The starting design was an 82-residue minibinder against a Rid family hydrolase from Alphaproteobacteria.

Target: MTSQLKAIVPAGMEGAGPAYGFAPGRVAGGFLFVAGQIGMDRNGNLGQTVQEQASMALNNLELVLKEAGCTLADVVVLNTFHVGDCTTVNEWFLPLKKDIFPAPYPAWTSMGITSLAIPGVLIEISAIAEMPNMRAG

Starting design: DLEAAVNEQLARLREARAAGEKITPRQRYEVNKAVRPGDPDDSPELVALRQEKARKASDPSLTIDDTIRLLEQLRDEYRALQ

Backbone model:
């Protein structure tokens, strides 16, 4: 197995490597590993509510997936990190997640945490997706 | 293109409304994607307009009628900026 693995960098995320030392996505071993996505747009503006931030984080996850040729249906692992009380988040987040990740559903870990790395960030979402069959392409 | 994306969402929501359906979390997510700024060619005025509409569209209490009205308003205001 070579160490030459593809970094996935959607338009608007070019600063992740130079500024923060991470890749938005990395392909290895037939999988796409998606770095934690937050509710921030390419201009650095945070969503004003946790619901808005969740929608933005999911959209940013989709941007990384699309750049790698994947879809939400290819996601096999989903990790969500919620600042504060998870039970109030799940009243609205669980229906959203169930609706956009249909059966057989990703393996999902959800937890409440004290804070995330950037002030005002309320949710972070990371994922692993299975890469499409290279033979079909 | 904002107008094409908005028209696509309007068509889907109007079909759902005609069927007596309520807006789903997936539909709300798709509306937010269409409305939110992110196009590098958007003017500052269009960015501000899209940001405000995206904020309103993220409210899980909005009805399907409210969401359609919001999209129609965005489209009308976008056309006025052109």
């Amino acid at each position: 197995m070579t160490s030459q693995l593809k970094a996935i960098v959607p338009a608007g995320m070019e600063g992740a490597g130079p500024a923060y030392g991470f890749a938005p996505g990395r392909v290895a071993g037939g999988f796409l590993f998606v770095a934690g996505q937050i509710g921030m747009d390419r201009n650095g503006n945070l969503g004003q509510t946790v619901q808005e931030q969740a929608s933005m984080a999911l959209n940013n996850l989709e941007l990384v997936l699309k750049e790698a040729g994947c879809t939400l249906a290819d996601v096999v692992v989903l990790n969500t990190f919620h600042v504060g009380d998870c039970t109030t988040v799940n009243e609205w987040f669980l229906p959203l997640k169930k609706d956009i990740f249909p059966a057989p559903y990703p393996a999902w870990t959800s937890m409440g945490i004290t804070s995330l790395a950037i002030p005002g960030v309320l949710i972070e979402i990371s994922a692993i997706a299975e890469m499409p069959n290279m033979r079909a392409g | 293109d904002l107008e094409a994306a908005v028209n696509e969402q309007l068509a889907r929501l109007r079909e759902a409304r005609a069927a007596g359906e309520k807006i789903t979390p997936r539909q709300r997510y798709e509306v937010n994607k269409a409305v939110r700024p992110g196009d590098p060619d958007d003017s500052p005025e269009l960015v501000a307009l899209r940001q405000e509409k995206a904020r309103k569209a993220s409210d899980p209490s909005l009805t399907i009628d409210d969401t359609i009205r919001l999209l129609e308003q965005l489209r009308d205001e976008y056309r006025a900026l052109q």

Binder helix 2 lay across a largely helical face of the target. Its P25 and R26 sat by target P95, L96, D99 and I100, while its Y29 and K33 met the stretch from target S55 to E62. The following loop reached target M56 and R42, and helix 3 and the loop after it rested on target Q48, Q51 and E52. All structures and binding outcomes here were computed, and none was measured.

## Mutant 1: N32H

Binder N32, in helix 2, only grazed target S55. The N32H mutant gained predicted affinity and became the working design. H32 hydrogen-bonded to target E52 and lay against E52, S55 and M56. Binder R36 also gained salt bridges to target D41 and E52, and binder R55 a hydrogen bond to target Q48. The ring probably filled space that asparagine left open while still offering a polar group.

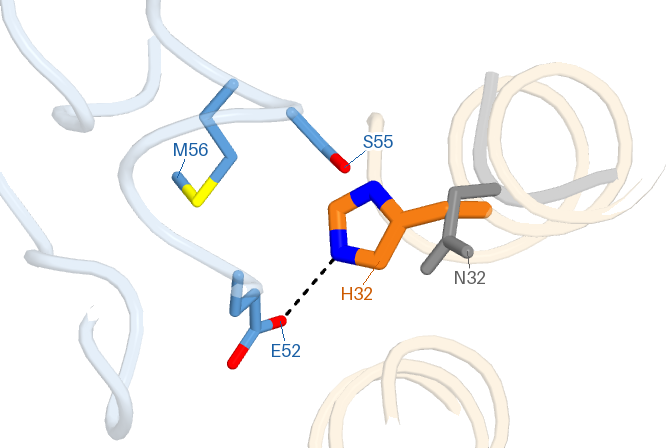
N32H beside target E52, S55 and M56, with the old side chain gray, the new one orange and target residues blue. In every panel, a dashed line is a polar contact in that particular model; the discussion ignores those that don't recur across predictions.

## Mutant 2: A54F

Binder A54, in helix 3, made only slight contact with target E52. The modeled complex suggested that A54F greatly loosened binding. F54 settled against target E52 and M56, while binder H32 left both and hydrogen-bonded to target S55. The ring may have crowded a patch already occupied by binder H32 and R36.

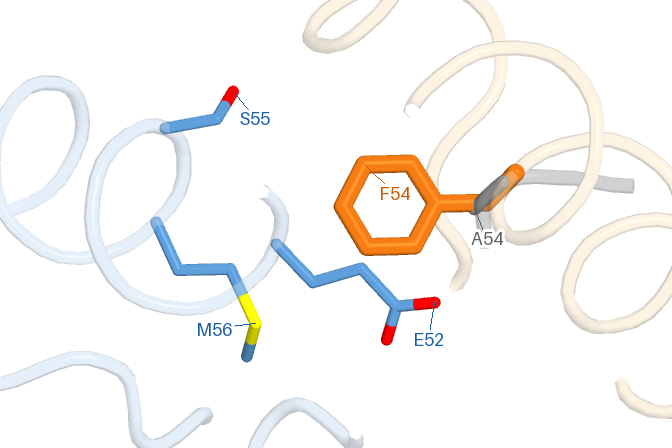
A54F near target E52, S55 and M56.

## Mutant 3: R36M

Binder R36, in the loop after helix 2, formed salt bridges with target D41 and E52 and leaned on M56. The R36M mutant was expected to bind less tightly than the working design. M36 kept only the M56 contact, and binder R55 lost its hydrogen bond to target Q48. The likely cost was giving up charge pairing with no new packing in return.

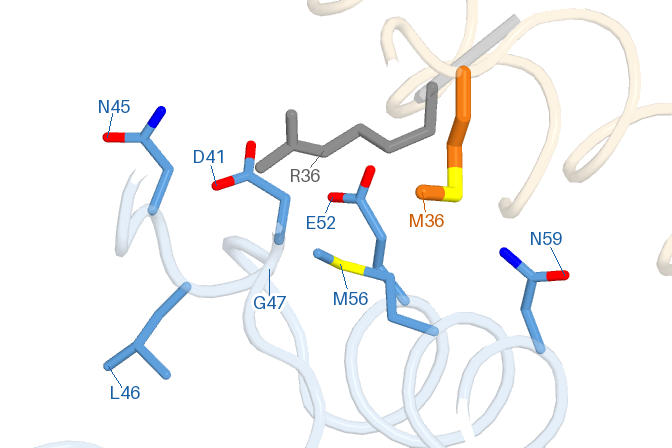
R36M with nearby target residues, including D41, E52, M56 and N59.

## Mutant 4: R26P+R36K

Binder R26 touched target D99 and I100, bonding to D99 through its own backbone, and binder R36 paired with target D41 and E52. For R26P+R36K, the predicted outcome was a large loss of affinity. No reliable pose emerged. Proline lacks the amide hydrogen that probably made the D99 bond, though the shorter lysine could also have contributed.

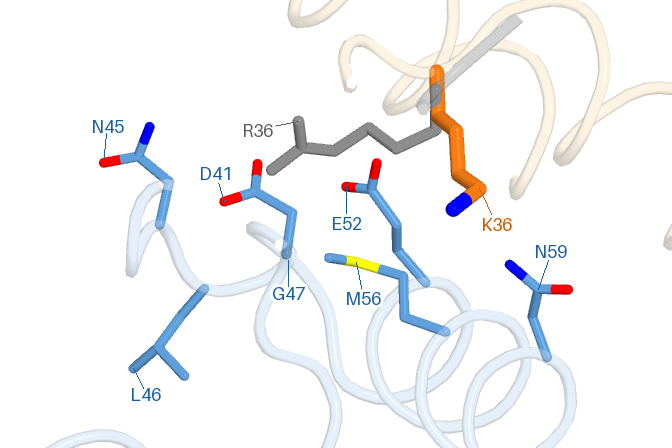
R36K laid onto the earlier design's pose, near target D41, E52, M56 and N59.

## Mutant 5: A54F+A57M

In helix 3, binder A54 brushed target E52, and A57 had no lasting target contact. The A54F+A57M mutant lost much of its predicted affinity. F54 again met target E52 and M56 and drew binder H32 off E52, while M57 found no steady partner. Since A54F had fared similarly alone, the ring was the likelier cause.

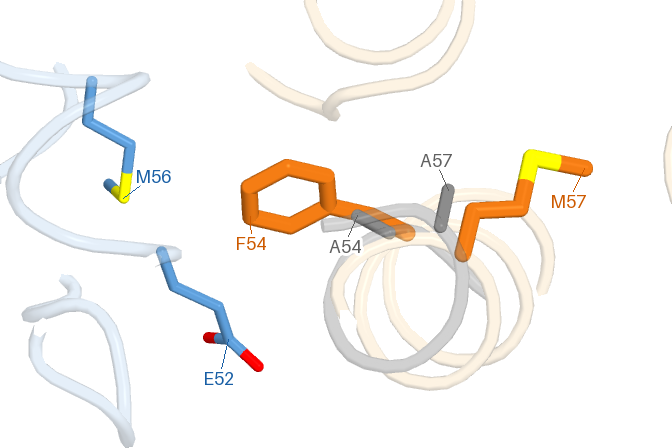
A54F+A57M, shown with target E52 and M56.

## Mutant 6: Q51R+A54F

Binder Q51, in helix 3, lightly touched target N45 and E52, and binder A54 grazed the same E52. Modeling suggested that Q51R+A54F loosened binding sharply. The binder could not be placed with confidence, so no contacts explained the result. Arginine evidently did not offset the phenylalanine, but its own effect was unclear.

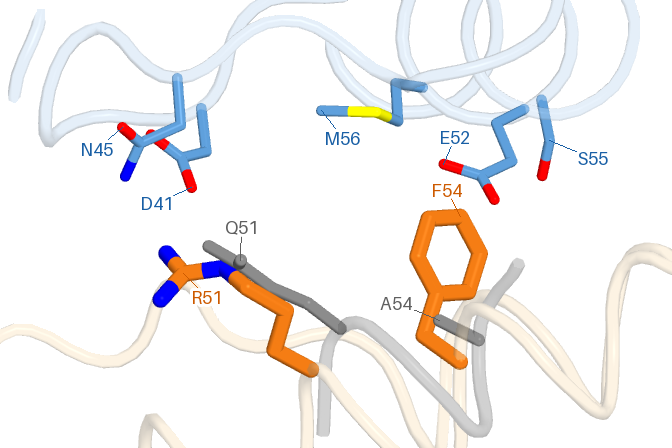
Q51R+A54F near target D41, N45, E52, S55 and M56.

## Mutant 7: P25D

Binder P25, at the start of helix 2, nestled against target P95, L96 and D99. The P25D mutant was expected to bind far more weakly than the working design. Its pose was uncertain. Aspartate would put a negative charge beside target D99 and two nonpolar residues, plausibly adding repulsion to the loss of proline's packing.

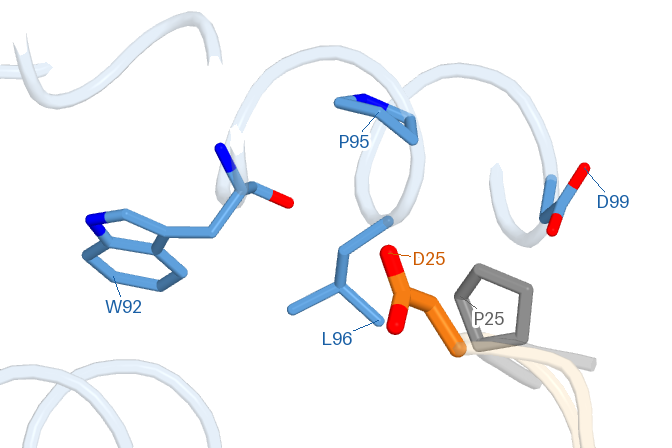
P25D beside target W92, P95, L96 and D99.

## Mutant 8: Y29Q

Binder Y29, in helix 2, lay against target S55, L58, N59, E62 and I100, hydrogen-bonding to E62 and to the backbone of L58 and N59. The prediction for Y29Q was a steep drop in affinity. The model gave no dependable pose. Glutamine can form hydrogen bonds, but it probably could not replace the ring's broad surface against the target's leucine and isoleucine.

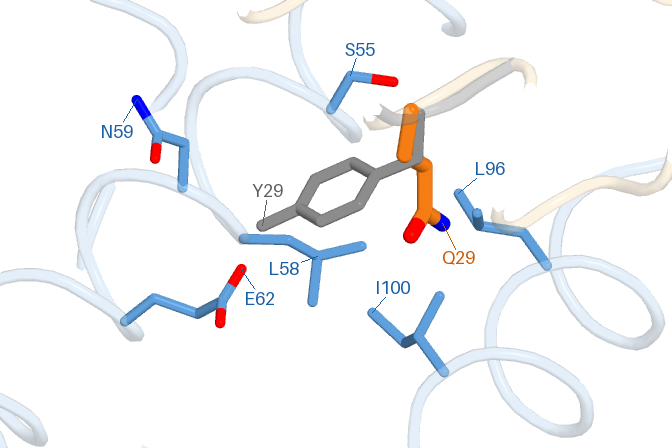
Y29Q laid onto the earlier design's pose, among target S55, L58, N59, E62, L96 and I100.

## Mutant 9: K33T

Binder K33, one turn further along, rested on target N59 and formed a salt bridge with E62. The K33T mutant lost predicted affinity by a wide margin. No trustworthy placement was found. Threonine is short, uncharged and less suited to a helix, so it likely could not maintain the link to E62.

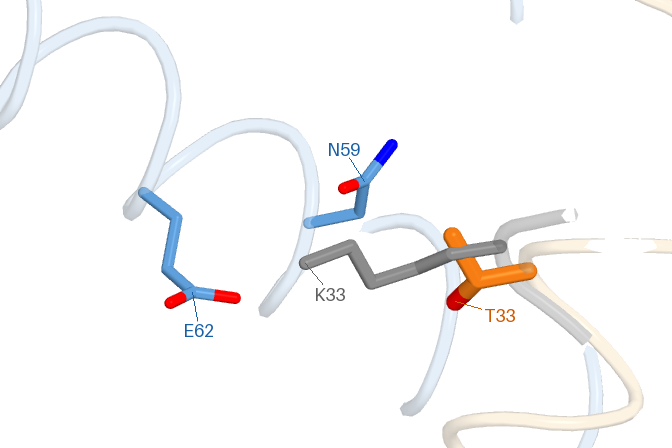
K33T next to target N59 and E62.

## Mutant 10: T24N+R26T

Binder T24, just before helix 2, skimmed target D99, while binder R26 held D99 by a backbone hydrogen bond and lay along D99 and I100. The modeling indicated that T24N+R26T weakened binding severely. The complex had no well-defined arrangement. Threonine may have been too short to cover I100, or asparagine may have altered the start of the helix; the edits could not be separated.

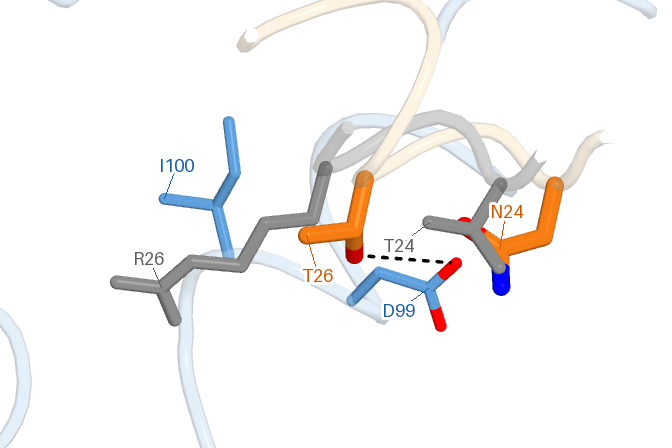
T24N+R26T near target D99 and I100.

## Mutant 11: R36K+S58W

Binder R36 bridged to target D41 and E52, and binder S58, in helix 3, sat against E52. The R36K+S58W mutant was expected to bind much less tightly than the working design. W58 spread over target Q51, E52, S55 and L96, but binder P60 lost target Q51. K36 made no salt bridges and only brushed target N59. Either the indole's bulk or the lost charge pairing could have outweighed the added surface.

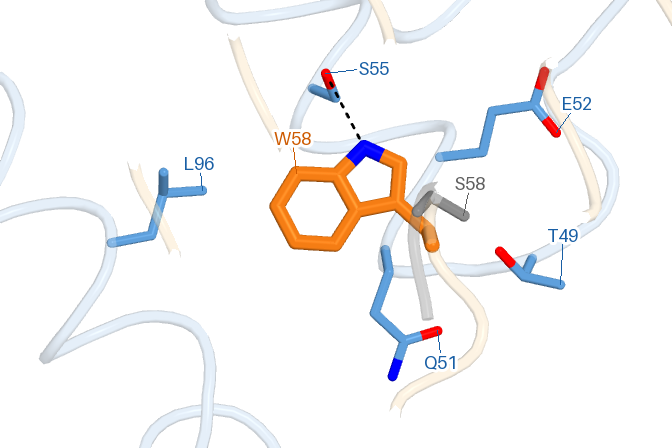
S58W among target T49, Q51, E52, S55 and L96.

## Mutant 12: P25G

Binder P25 supplied packing against target P95, L96 and D99. For P25G, the computed outcome was a loss of affinity. G25 gave up that packing and made a backbone hydrogen bond to target D99, while binder R26 lost its own. The loss was milder than with aspartate, consistent with glycine removing nonpolar surface without adding an unfavorable charge.

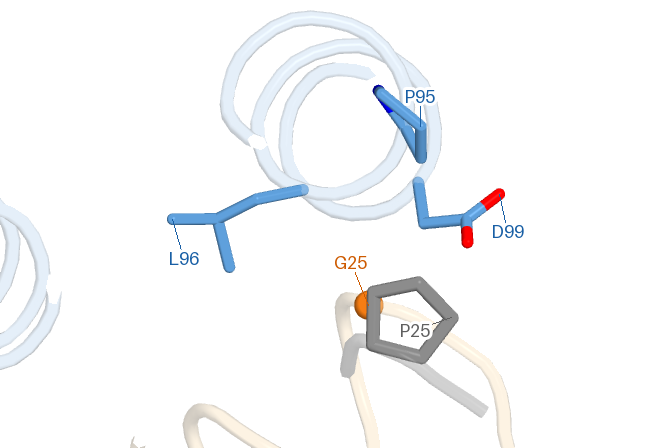
P25G beside target P95, L96 and D99.

## Mutant 13: Y29N+P60I

Binder Y29 spanned the target from S55 to E62 and reached I100, and binder P60, in the loop after helix 3, touched target Q51 and W92. The Y29N+P60I mutant suffered a large fall in predicted affinity. As with Y29Q, no convincing pose was obtained. Removing the aromatic ring was probably enough, which left the effect of P60I unknown.

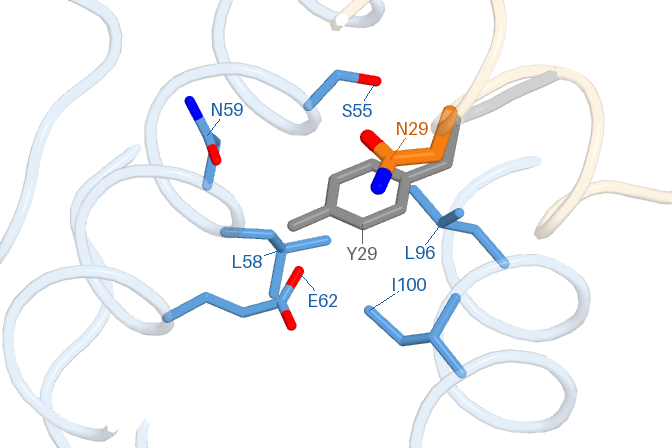
Y29N laid onto the earlier design's pose, among target S55, L58, N59, E62, L96 and I100.

## Mutant 14: Y29F+R55N

Binder Y29 combined ring packing with hydrogen bonds to target L58, N59 and E62, and binder R55, in helix 3, touched and hydrogen-bonded to target Q48. The modeled complex suggested that Y29F+R55N loosened binding. F29 stayed against target S55, L58, N59 and I100 but made no hydrogen bonds, whereas N55 preserved the Q48 contacts. That pointed to the missing hydroxyl, although neither edit was tried alone.

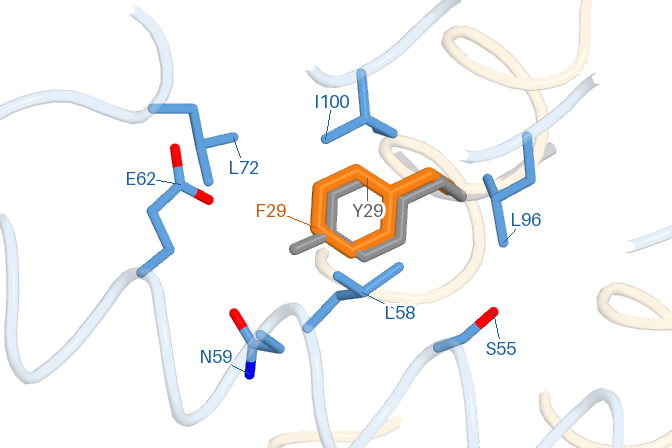
Y29F with surrounding target residues, including L58, N59, E62 and I100.

## Mutant 15: R36M+A54F

Binder R36 paired with target D41 and E52 and touched M56, while binder A54 hardly reached E52. The R36M+A54F mutant was expected to bind more tightly and replaced the working design. M36 lay against target S55, M56 and N59, and F54 against E52, S55 and M56. Binder H32 traded target E52 and M56 for a hydrogen bond to S55, and binder R26 gained a bond to the backbone of target D99.

Each edit had lowered predicted affinity alone, so the benefit depended on the pair. Methionine may have accommodated the ring better than arginine did, with the two forming a nonpolar cover over target M56 that repaid the lost salt bridges.

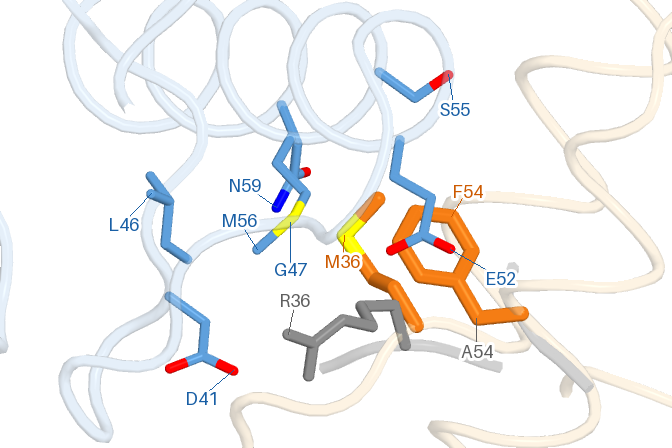
R36M+A54F with nearby target residues, including E52, S55, M56 and N59.

## Mutant 16: P37V+Q51H

Binder P37, in the loop after helix 2, grazed target D41, and binder Q51 grazed target N45. For P37V+Q51H, the predicted outcome was a large loss of affinity. The mutant had no reliable pose, and such faint original contacts did not explain why. Proline may have held the loop in shape beside binder M36, but either edit could have been responsible.

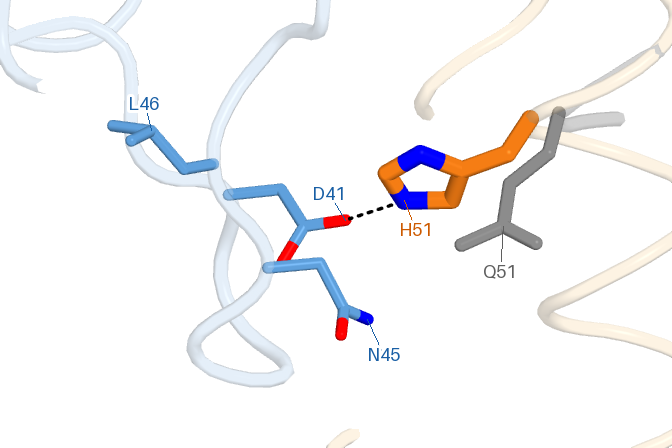
Q51H near target D41, N45 and L46.

## Mutant 17: A57M+E72R

Neither binder A57, in helix 3, nor binder E72, in helix 4, touched the target consistently. The A57M+E72R mutant gained predicted affinity and was carried forward. The new side chains also stayed clear of the target, but binder R55 gained a backbone hydrogen bond to target E52, and binder P60 met target W92. The effect was presumably indirect, perhaps through helix packing or overall charge, and neither edit could be credited alone.

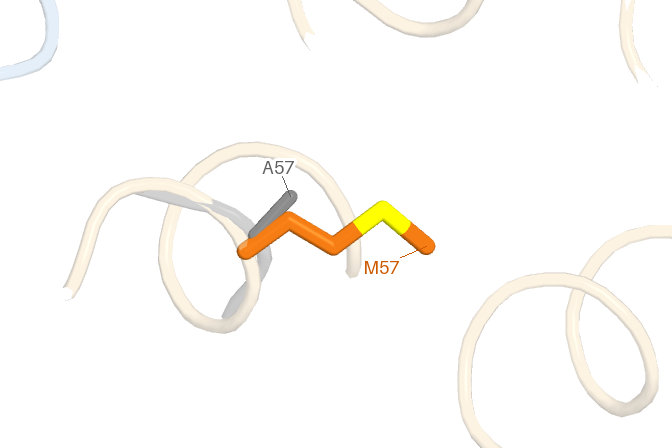
A57M, with no target residue close enough to be drawn.

## The final design

The best design overall carried N32H+R36M+A54F+A57M+E72R. It had a confidently modeled interface and was predicted to bind far better than the start.

Final design: DLEAAVNEQLARLREARAAGEKITPRQRYEVHKAVMPGDPDDSPELVALRQEKFRKMSDPSLTIDDTIRLLRQLRDEYRALQ

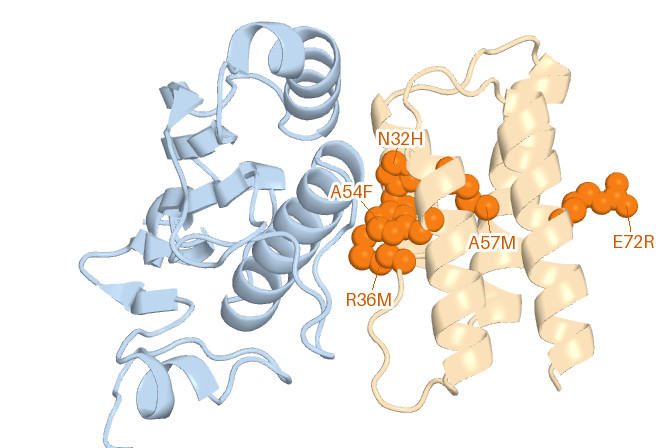
The whole final complex, with the target pale blue, the binder pale orange and side chains that differ from the start as orange spheres.

## What this target wants

The predictions favored a firm anchor on binder helix 2. Position 25 suited a compact, nonpolar proline against target P95 and L96, and position 26 an arginine over target I100, with its backbone free to bond to D99. Position 29 called for tyrosine, with a ring for target L58 and I100 and a hydroxyl for the polar groups around E62. Position 33 suited a long, positive side chain that could reach that same glutamate.

The room for predicted improvement lay around target E52, S55 and M56. There, binder position 32 preferred histidine to asparagine, and methionine at 36 with phenylalanine at 54 outperformed arginine with alanine, provided both changed together. Binder M57 and R72 were favored as a pair, without direct contact.

The predictions argued against an acid or glycine at binder position 25, smaller polar residues at 29 and 33, and phenylalanine at 54 while arginine remained at 36. Proline or threonine at 26, lysine at 36, tryptophan at 58 and edits at 37 or 51 were also disfavored, though only ever tested alongside other edits.